The target was a bacterial glutaredoxin.

Target sequence: MDVNERIKAVLAEHPIVLFMKGTPQVPMCGFSARAALALTEAGATFHAVNVLADPEIRAALPHYANWPTFPQLFIQGELIGGCDIVEDLKASGELARMARDVAGESHV

Starting nanobody (VHH), numbered sequentially along the chain: QLQLVESGGGLVQAGGSLRLSCTASGRTDAFGWFRQGPGKEREFVALIRWANGRTYYADSVKGRFTISRDNAKNTLYLQMNSLKSEDTAVYYCAAYVANPVIGGTRSYWGKGTRVTVSS

Co-folded model of the target and the binder:
Amino acid sequence: MDVNERIKAVLAEHPIVLFMKGTPQVPMCGFSARAALALTEAGATFHAVNVLADPEIRAALPHYANWPTFPQLFIQGELIGGCDIVEDLKASGELARMARDVAGESHV
Amino acid sequence: QLQLVESGGGLVQAGGSLRLSCTASGRTDAFGWFRQGPGKEREFVALIRWANGRTYYADSVKGRFTISRDNAKNTLYLQMNSLKSEDTAVYYCAAYVANPVIGGTRSYWGKGTRVTVSS
């Protein structure tokens, strides 16, 4: 119902969420494409939300997260950052570690 | 063009403490500390969101290092306690600036400050 509650629900349902312009298969912005590629190359399983298909989330997320641009990566409900942060974490190996930690948390 | 100046590096005994500083010449949306040890790839240390002060730490430094900020001085800090020889590295400050006009984020990097932990 409320857009903030919808954002919270997506973040609660998926441990890794990328809000992006387009999809990982058909990105609509170079910044979004770079972030999705970094996650894929880090071996992450993630949920993508195409904000071009959800104008309410696109309008609300910058205020919700205190981050003015897309893409936006969330891990376990916490904003990590945008494209350059995601790429720097990938280059250092930390993005892969974060993804493994989330997967290990689910693994029995 | 955002300028970042690190300071506070030096030689310290294992078990000791050191505080790094990074001053930015302009507005930022997030800061991070990264480090590169001898013969190693650059690794993540800590990240802080400027607006709300939320932090994230690499597992190797959790409980020993604290990232913080001083809004009035536009300065980022890294308090390093219980230092180990493995913490020997050049420490780099990174700043991230989101541009709502053109979109995306841009990263800026300092030149680094050397920390040597002796046994």

All structures and outcomes described here came from computational prediction and may not reflect real binding.

## Round 1: P100F

The binder's Pro100, which lightly touched target Pro68 and Thr69, became phenylalanine. Introducing P100F was predicted to lower binding, so the starting design was retained. Phe100 rested against target Pro68, and binder Thr105 and Arg106 gained hydrogen bonds to target Asp84. These added contacts did not explain the decline, though proline's rigidity may have helped shape the binder's loop.

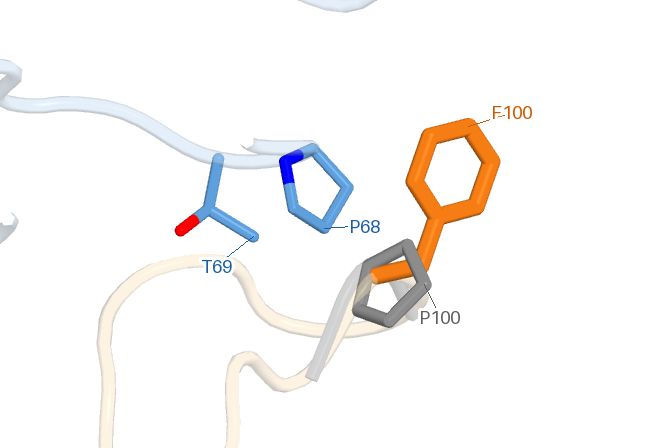
P100F beside target Pro68 and Thr69, with the old side chain in gray, the new one in orange and target residues in blue. These views use one predicted model apiece and draw its polar contacts as dashes; the description keeps to bonds found in a majority of the models.

## Round 2: I102R

Arginine replaced binder Ile102, which only grazed target Phe31. With I102R, the binder was expected to hold the target about as tightly as the starting design, and the replacement was not kept. Arg102 also just brushed Phe31, suggesting a position too peripheral for the added charge to matter.

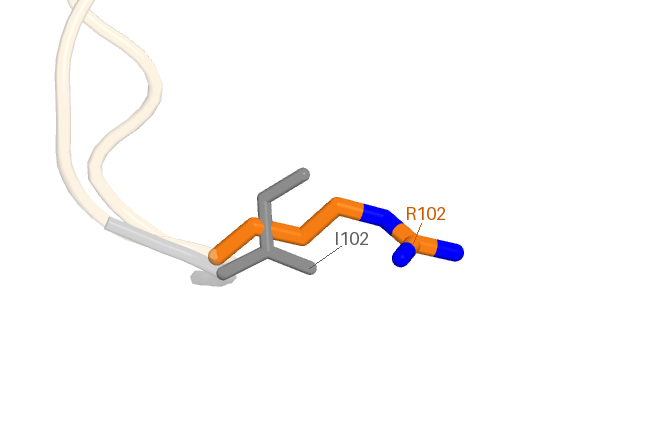
I102R, with no target residue close enough to be drawn.

## Round 3: T105F

Binder Thr105, which lay against target Asp84, became phenylalanine. For the binder carrying T105F, predicted association was strongly disfavored relative to the starting design. The variant could not be placed reliably on the target, so its contacts were unknown. A rigid ring may have been hard to accommodate where the small, polar threonine had been.

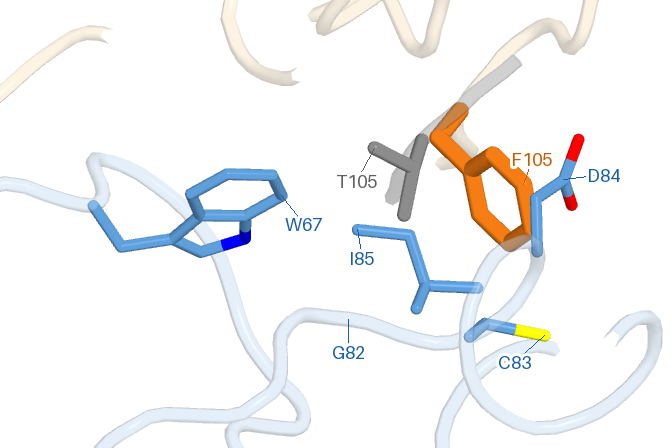
T105F laid onto the earlier design's pose, with target Trp67 and Gly82 through Ile85.

## Round 4: Y96A

Alanine replaced binder Tyr96, which contacted target Asp84, Ile85 and Asp88 and hydrogen-bonded to Asp88. Given Y96A, computed binding dropped sharply, and the starting design stood. No dependable binding arrangement emerged. Alanine has neither the ring nor the hydroxyl, so the replacement probably removed an anchor on this target helix.

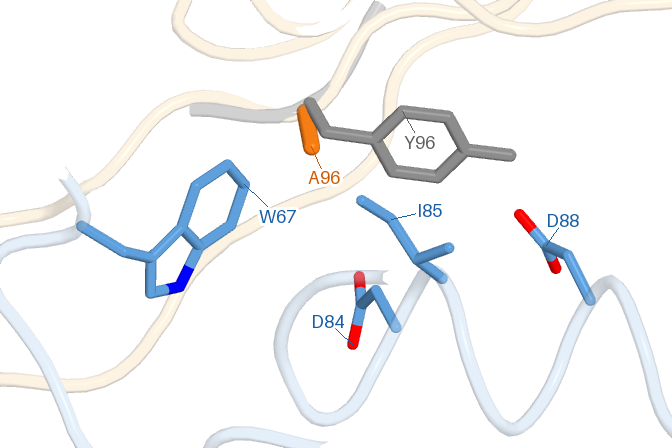
Y96A laid onto the earlier design's pose, with target Trp67, Asp84, Ile85 and Asp88.

## Round 5: G103D and T105E

Binder Gly103, in faint contact with target Phe31 and Thr69, became aspartate, while binder Thr105, against target Asp84, became glutamate. Under these replacements, predicted affinity moved upward, and both were carried forward in the best design so far.

Asp103 formed a salt bridge with target Lys21 and a hydrogen bond to the backbone of target Phe70. Glu105 lay along target Gly82, Cys83 and Asp84 and hydrogen-bonded to the backbone from Gly82 through Ile85. That stretch leads into a helix, where exposed backbone NH groups typically welcome a carboxylate. The gains apparently outweighed the nearby negative charge of Asp84 and the loss of binder Gly104's backbone hydrogen bond to target Thr69. This round alone could not divide the credit between the replacements.

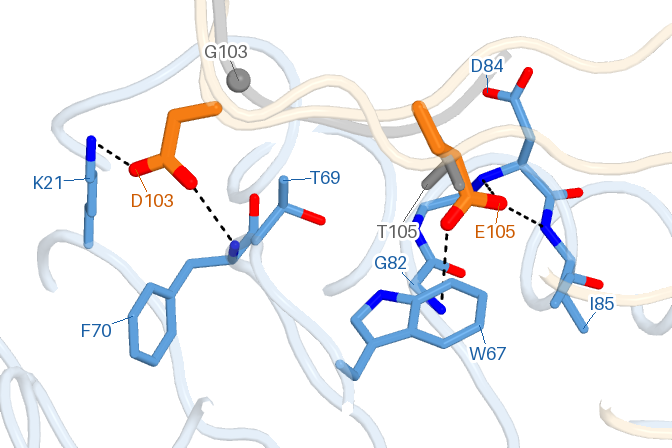
G103D and T105E with target Lys21, Thr69, Phe70 and Gly82 through Ile85.

## Round 6: R54K and E105Y

Lysine replaced binder Arg54, the salt-bridge partner of target Glu78, and tyrosine replaced binder Glu105, which bonded to the target backbone from Gly82 through Ile85. Introducing the pair was predicted to lower binding greatly relative to the best design so far, and neither was kept.

Lys54 preserved the salt bridge. Tyr105 spread across a broad target patch including Phe31 and Trp67, with hydrogen bonds to Thr69 and the backbone of Phe70 and Pro71. However, glutamate's bonds to the start of the helix were gone, as were binder Ala98's contact with Trp67 and binder Ser107's side-chain hydrogen bond to target Asp84. Wider contact probably could not make up for these losses, although R54K may have contributed.

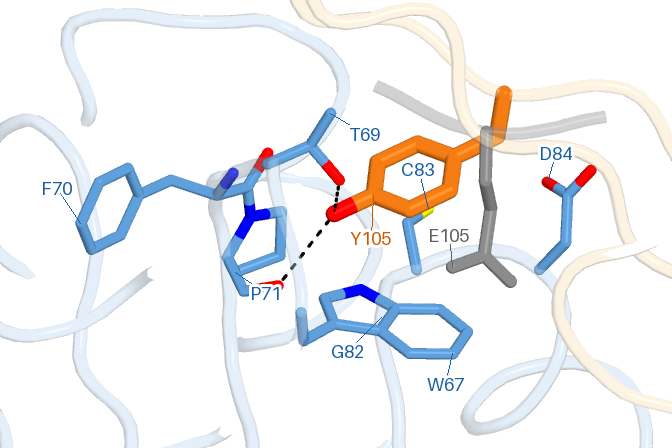
E105Y with target Trp67, Thr69, Phe70, Pro71 and Gly82 through Asp84.

## Round 7: A30G and D103L

Binder Ala30, resting on target Trp67, became glycine, and binder Asp103, linked to target Lys21 and Phe70, became leucine. This variant was expected to bind far more loosely than the best design so far and was set aside. Gly30 had no consistent contact, and Leu103 only skimmed its target neighbors. Binder Arg49 gained contact with target Ile80 but lost its hydrogen bond to the backbone of target Ala65. The missing methyl group, the missing polar bonds or both could have been responsible.

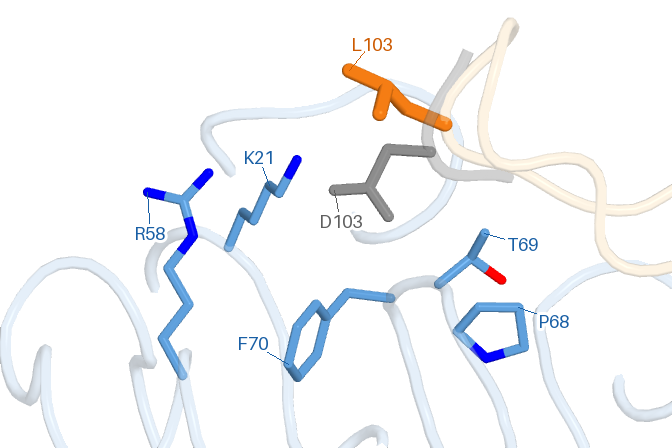
D103L with target Lys21, Arg58, Pro68, Thr69 and Phe70.

## Round 8: D103N

Asparagine replaced binder Asp103, which paired with target Lys21 and bonded to the backbone of target Phe70. For the binder carrying D103N, modelled association was on par with the best design so far, and Asp103 stayed. Asn103 kept the Phe70 bond without the salt bridge, while binder Glu105 lost its bond to target Ile85. Hydrogen bonding therefore seemed more relevant than charge at position 103.

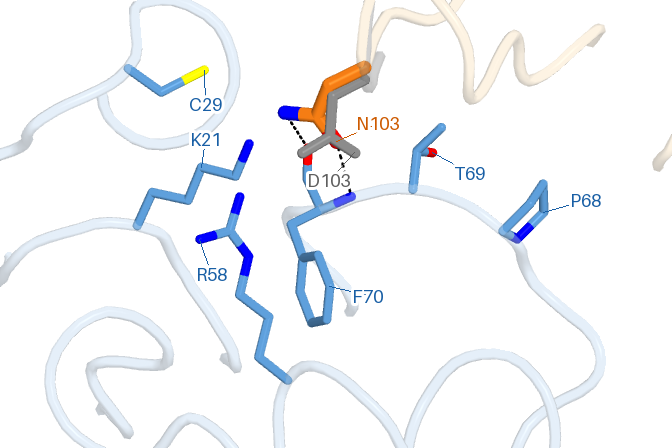
D103N with target residues including Lys21, Thr69 and Phe70.

## Round 9: P100Y and S107D

Binder Pro100, now seated against target Pro68, became tyrosine. Binder Ser107, which hydrogen-bonded to target Asp84 through both backbone and side chain, became aspartate. Given these replacements, predicted binding dropped far below that of the best design so far, and the variant had no reliable position on the target. Repulsion between Asp107 and Asp84 was a plausible cause, but replacing Pro100 had also been unfavorable in round 1.

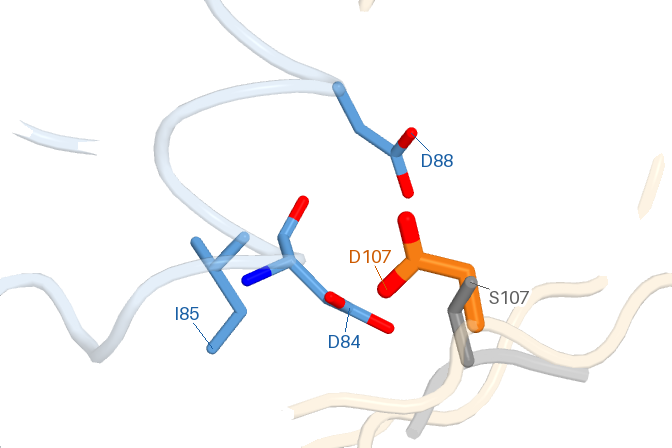
S107D laid onto the earlier design's pose, with target Asp84, Ile85 and Asp88.

## Round 10: Y96R and I102M

Arginine replaced binder Tyr96, which covered target Asp84, Ile85 and Asp88, and methionine replaced binder Ile102 at the edge of target Phe31. Under this pair, computed affinity moved steeply downward, and neither was kept. The complex was too uncertain to assign contacts. Rounds 2 and 4 made Y96R the likelier cause, suggesting that a positive charge could not substitute for the ring even beside acidic residues.

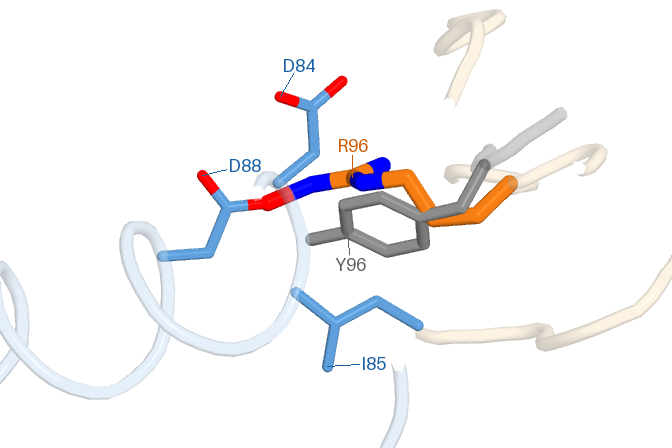
Y96R with target Asp84, Ile85 and Asp88.

## Round 11: L47V

Binder Leu47, just within reach of target Ile80 and Ile85, was shortened to valine. Introducing L47V was predicted to lower binding, so leucine stayed. Val47 made no lasting contact with the target. Leucine's extra length may have helped cover this hydrophobic patch or support neighboring binder side chains.

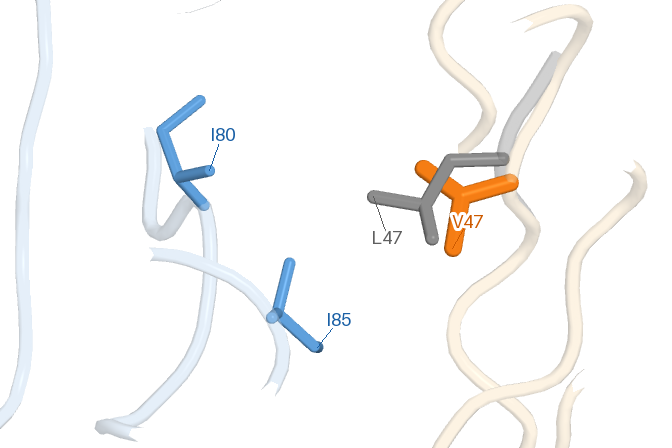
L47V with target Ile80 and Ile85.

## Round 12: V101A and R106K

Binder Val101, which had no regular target partner, became alanine, and binder Arg106, which brushed target Asp84, became lysine. The variant was expected to bind much like the best design so far and was not adopted. Ala101 remained unengaged and Lys106 only grazed Asp84, consistent with both side chains contributing little to the interface.

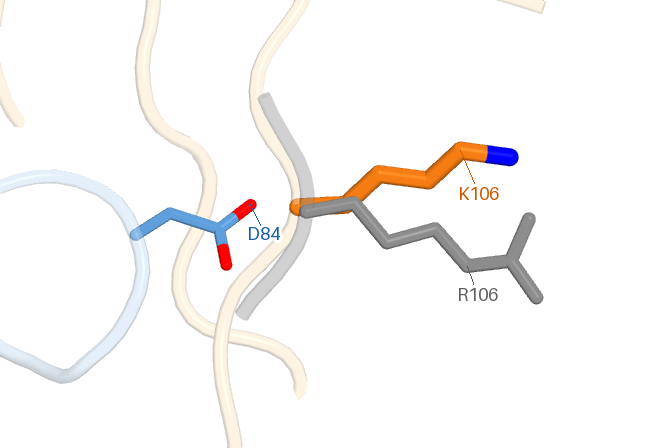
R106K with target Asp84.

## Round 13: R49L and A98P

Leucine replaced binder Arg49, which touched target Leu79 and bonded to the backbone of target Ala65. Proline replaced binder Ala98, which sat against target Trp67, Pro68 and Thr69. For the binder carrying both, predicted association was on par with the best design so far, and the pair was not kept.

Leu49 retained the Leu79 contact without the Ala65 bond, and binder Tyr56 gained a hydrogen bond to the Leu79 backbone. Pro98 touched Trp67 and Pro68 but no longer Thr69. The replacements might each have been neutral, or their effects might have cancelled.

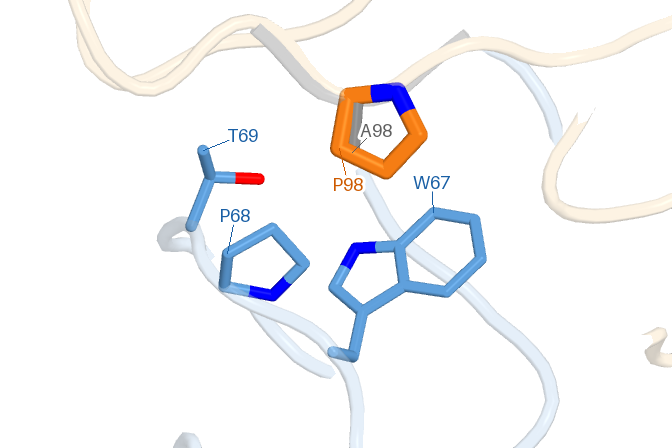
A98P with target Trp67, Pro68 and Thr69.

## Round 14: A30T

Binder Ala30, in contact with target Trp67, became threonine. Given A30T, modelled binding dropped, and alanine was retained. Thr30 met target Ile85 instead of Trp67. Binder Gly104 regained its backbone bond to target Thr69, but binder Trp109 lost contact with target Asp88. The branched side chain may have nudged the binder into a less favorable seating.

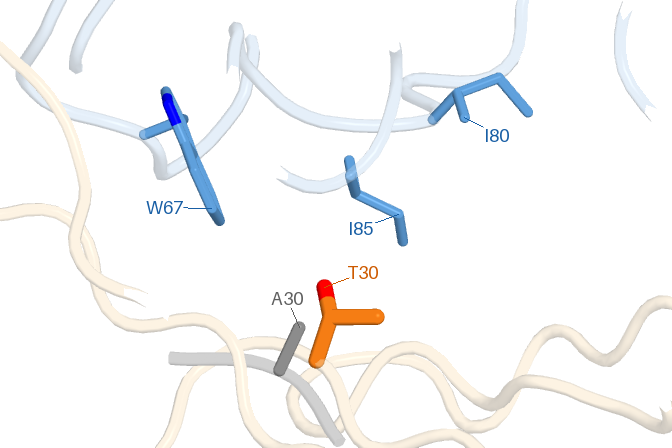
A30T with target Trp67, Ile80 and Ile85.

## Round 15: Y96D and N99H

Aspartate replaced binder Tyr96, which lay across target Asp84, Ile85 and Asp88, and histidine replaced binder Asn99, which scarcely reached target Thr69. Under these replacements, predicted affinity moved far below that of the best design so far. No trustworthy placement was obtained. Removing the ring and adding negative charge beside the target's aspartates probably hurt, though N99H was never tested alone.

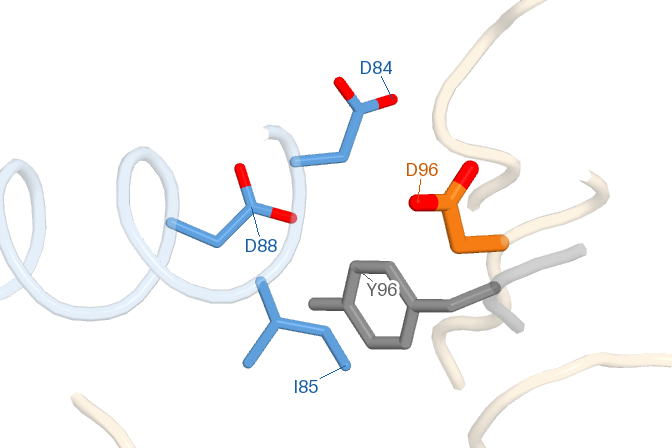
Y96D laid onto the earlier design's pose, with target Asp84, Ile85 and Asp88.

## Round 16: I102F

Binder Ile102, in marginal contact with target Phe31, became phenylalanine. Introducing I102F was predicted to leave binding about the same, and isoleucine stayed. The new ring formed no stable contact with Phe31 or any other target residue. As with arginine in round 2, the position appeared to lie outside the working interface.

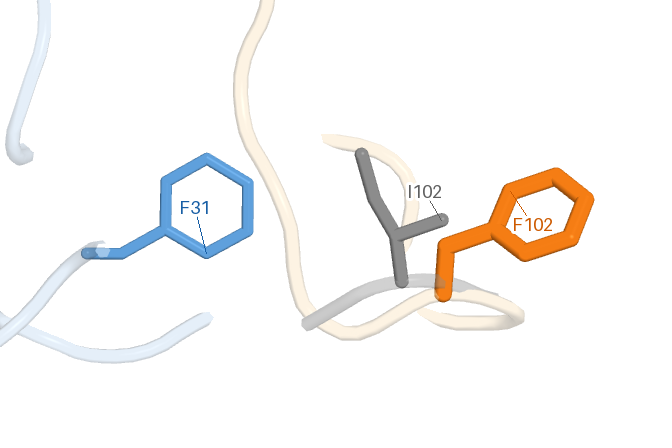
I102F with target Phe31.

## Round 17: D29F and A51S

Binder Asp29, against target Trp67, became phenylalanine, and binder Ala51, against target Asn66, became serine. With both, the binder was expected to hold the target much more loosely, so neither was kept. Phe29 contacted target Trp67 and Pro68, Ser51 only brushed Asn66, and binder Arg49 lost its bond to the backbone of target Ala65. The fit along this target loop may have been disturbed, but neither replacement could be singled out.

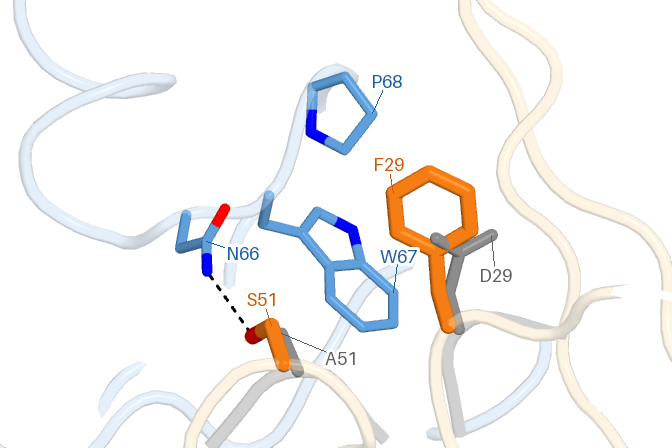
D29F and A51S with target Asn66, Trp67 and Pro68.

## Round 18: R49L

Binder Arg49, which contacted target Leu79 and bonded to the backbone of target Ala65, became leucine, this time alone. For the binder carrying R49L, predicted association was favored over the best design so far, and the replacement was carried forward.

Leu49 settled against target Leu79 and Ile80, and binder Tyr56 again bonded to the Leu79 backbone. A compact hydrophobic side chain probably suited this nonpolar stretch of strand better than a long, charged one. The result also implied that A98P had offset the benefit in round 13.

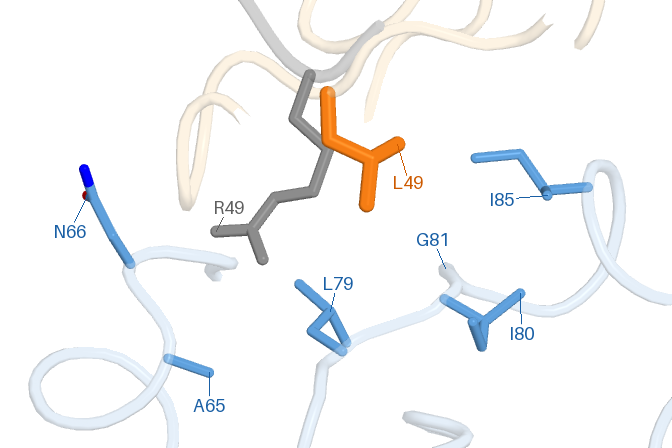
R49L with target residues including Ala65, Asn66, Leu79 and Ile80.

## Round 19: E105A

Alanine replaced binder Glu105, which hydrogen-bonded to the target backbone from Gly82 through Ile85. Given E105A, computed binding dropped, and glutamate was retained.

Ala105 touched only target Asp84. Binder Leu49 lost contact with target Ile80, and binder Ser107 lost its side-chain bond to Asp84. New contacts from binder Leu47 to Ile85 and from the backbone of binder Arg106 to Asp84 apparently did not compensate. This single replacement supported the inference that glutamate's bonds to the backbone were worth the nearby like charge.

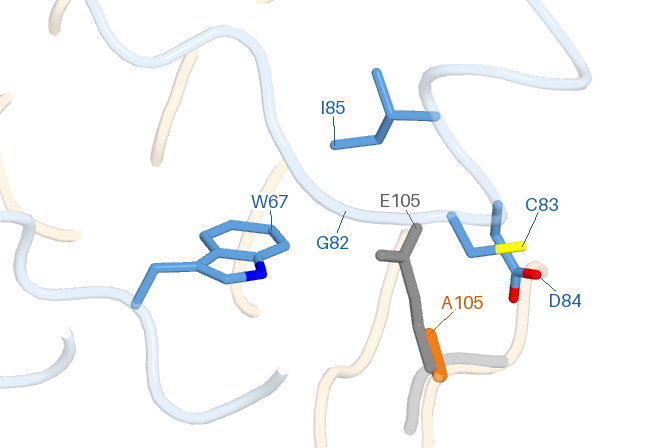
E105A with target Trp67 and Gly82 through Ile85.

## The design and its interface

The best design overall came from round 18. It carried R49L, G103D and T105E and was predicted to bind far better than the starting design, with a confidently modelled interface.

Final sequence: QLQLVESGGGLVQAGGSLRLSCTASGRTDAFGWFRQGPGKEREFVALILWANGRTYYADSVKGRFTISRDNAKNTLYLQMNSLKSEDTAVYYCAAYVANPVIDGERSYWGKGTRVTVSS

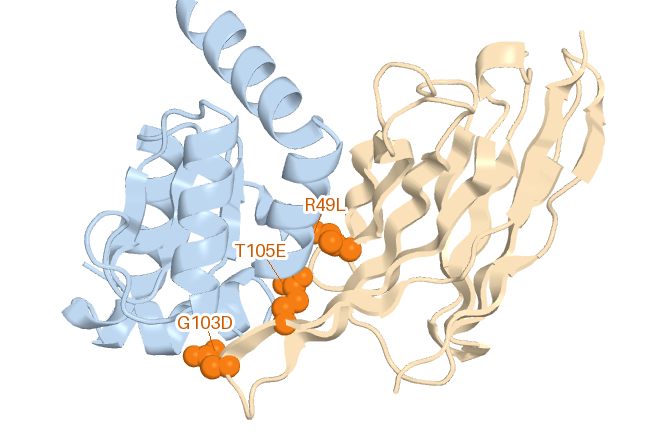
The whole final complex, with the target in pale blue, the binder in pale orange and the side chains that differ from the start as orange spheres.

The predictions favored a binder that engaged the target helix bearing Asp84, Ile85 and Asp88. Tyrosine at binder position 96 supplied a ring and a hydrogen bond there, and every variant lacking it fared much worse. Glutamate at 105 reached the backbone at the start of that helix, while a small, neutral serine at 107 bonded to Asp84.

Near target Leu79 and Ile80, the predictions favored hydrophobic leucines at binder positions 47 and 49. Along the target loop from Asn66 to Phe70, they favored small alanines at binder positions 30 and 98, proline at 100, and a hydrogen-bonding aspartate or asparagine at 103. Binder positions 101, 102 and 106 tolerated the replacements tried.

The predictions argued against aromatic residues or alanine at binder position 105, a shorter side chain at 47, threonine at 30 and an aromatic ring at 100. Paired replacements also cautioned, less directly, against acidic residues at 96 or 107 and against combining D29F with A51S. Overall, predicted binding benefited more from side chains matched to the target's backbone groups and hydrophobic patches than from larger ones that simply touched more of it.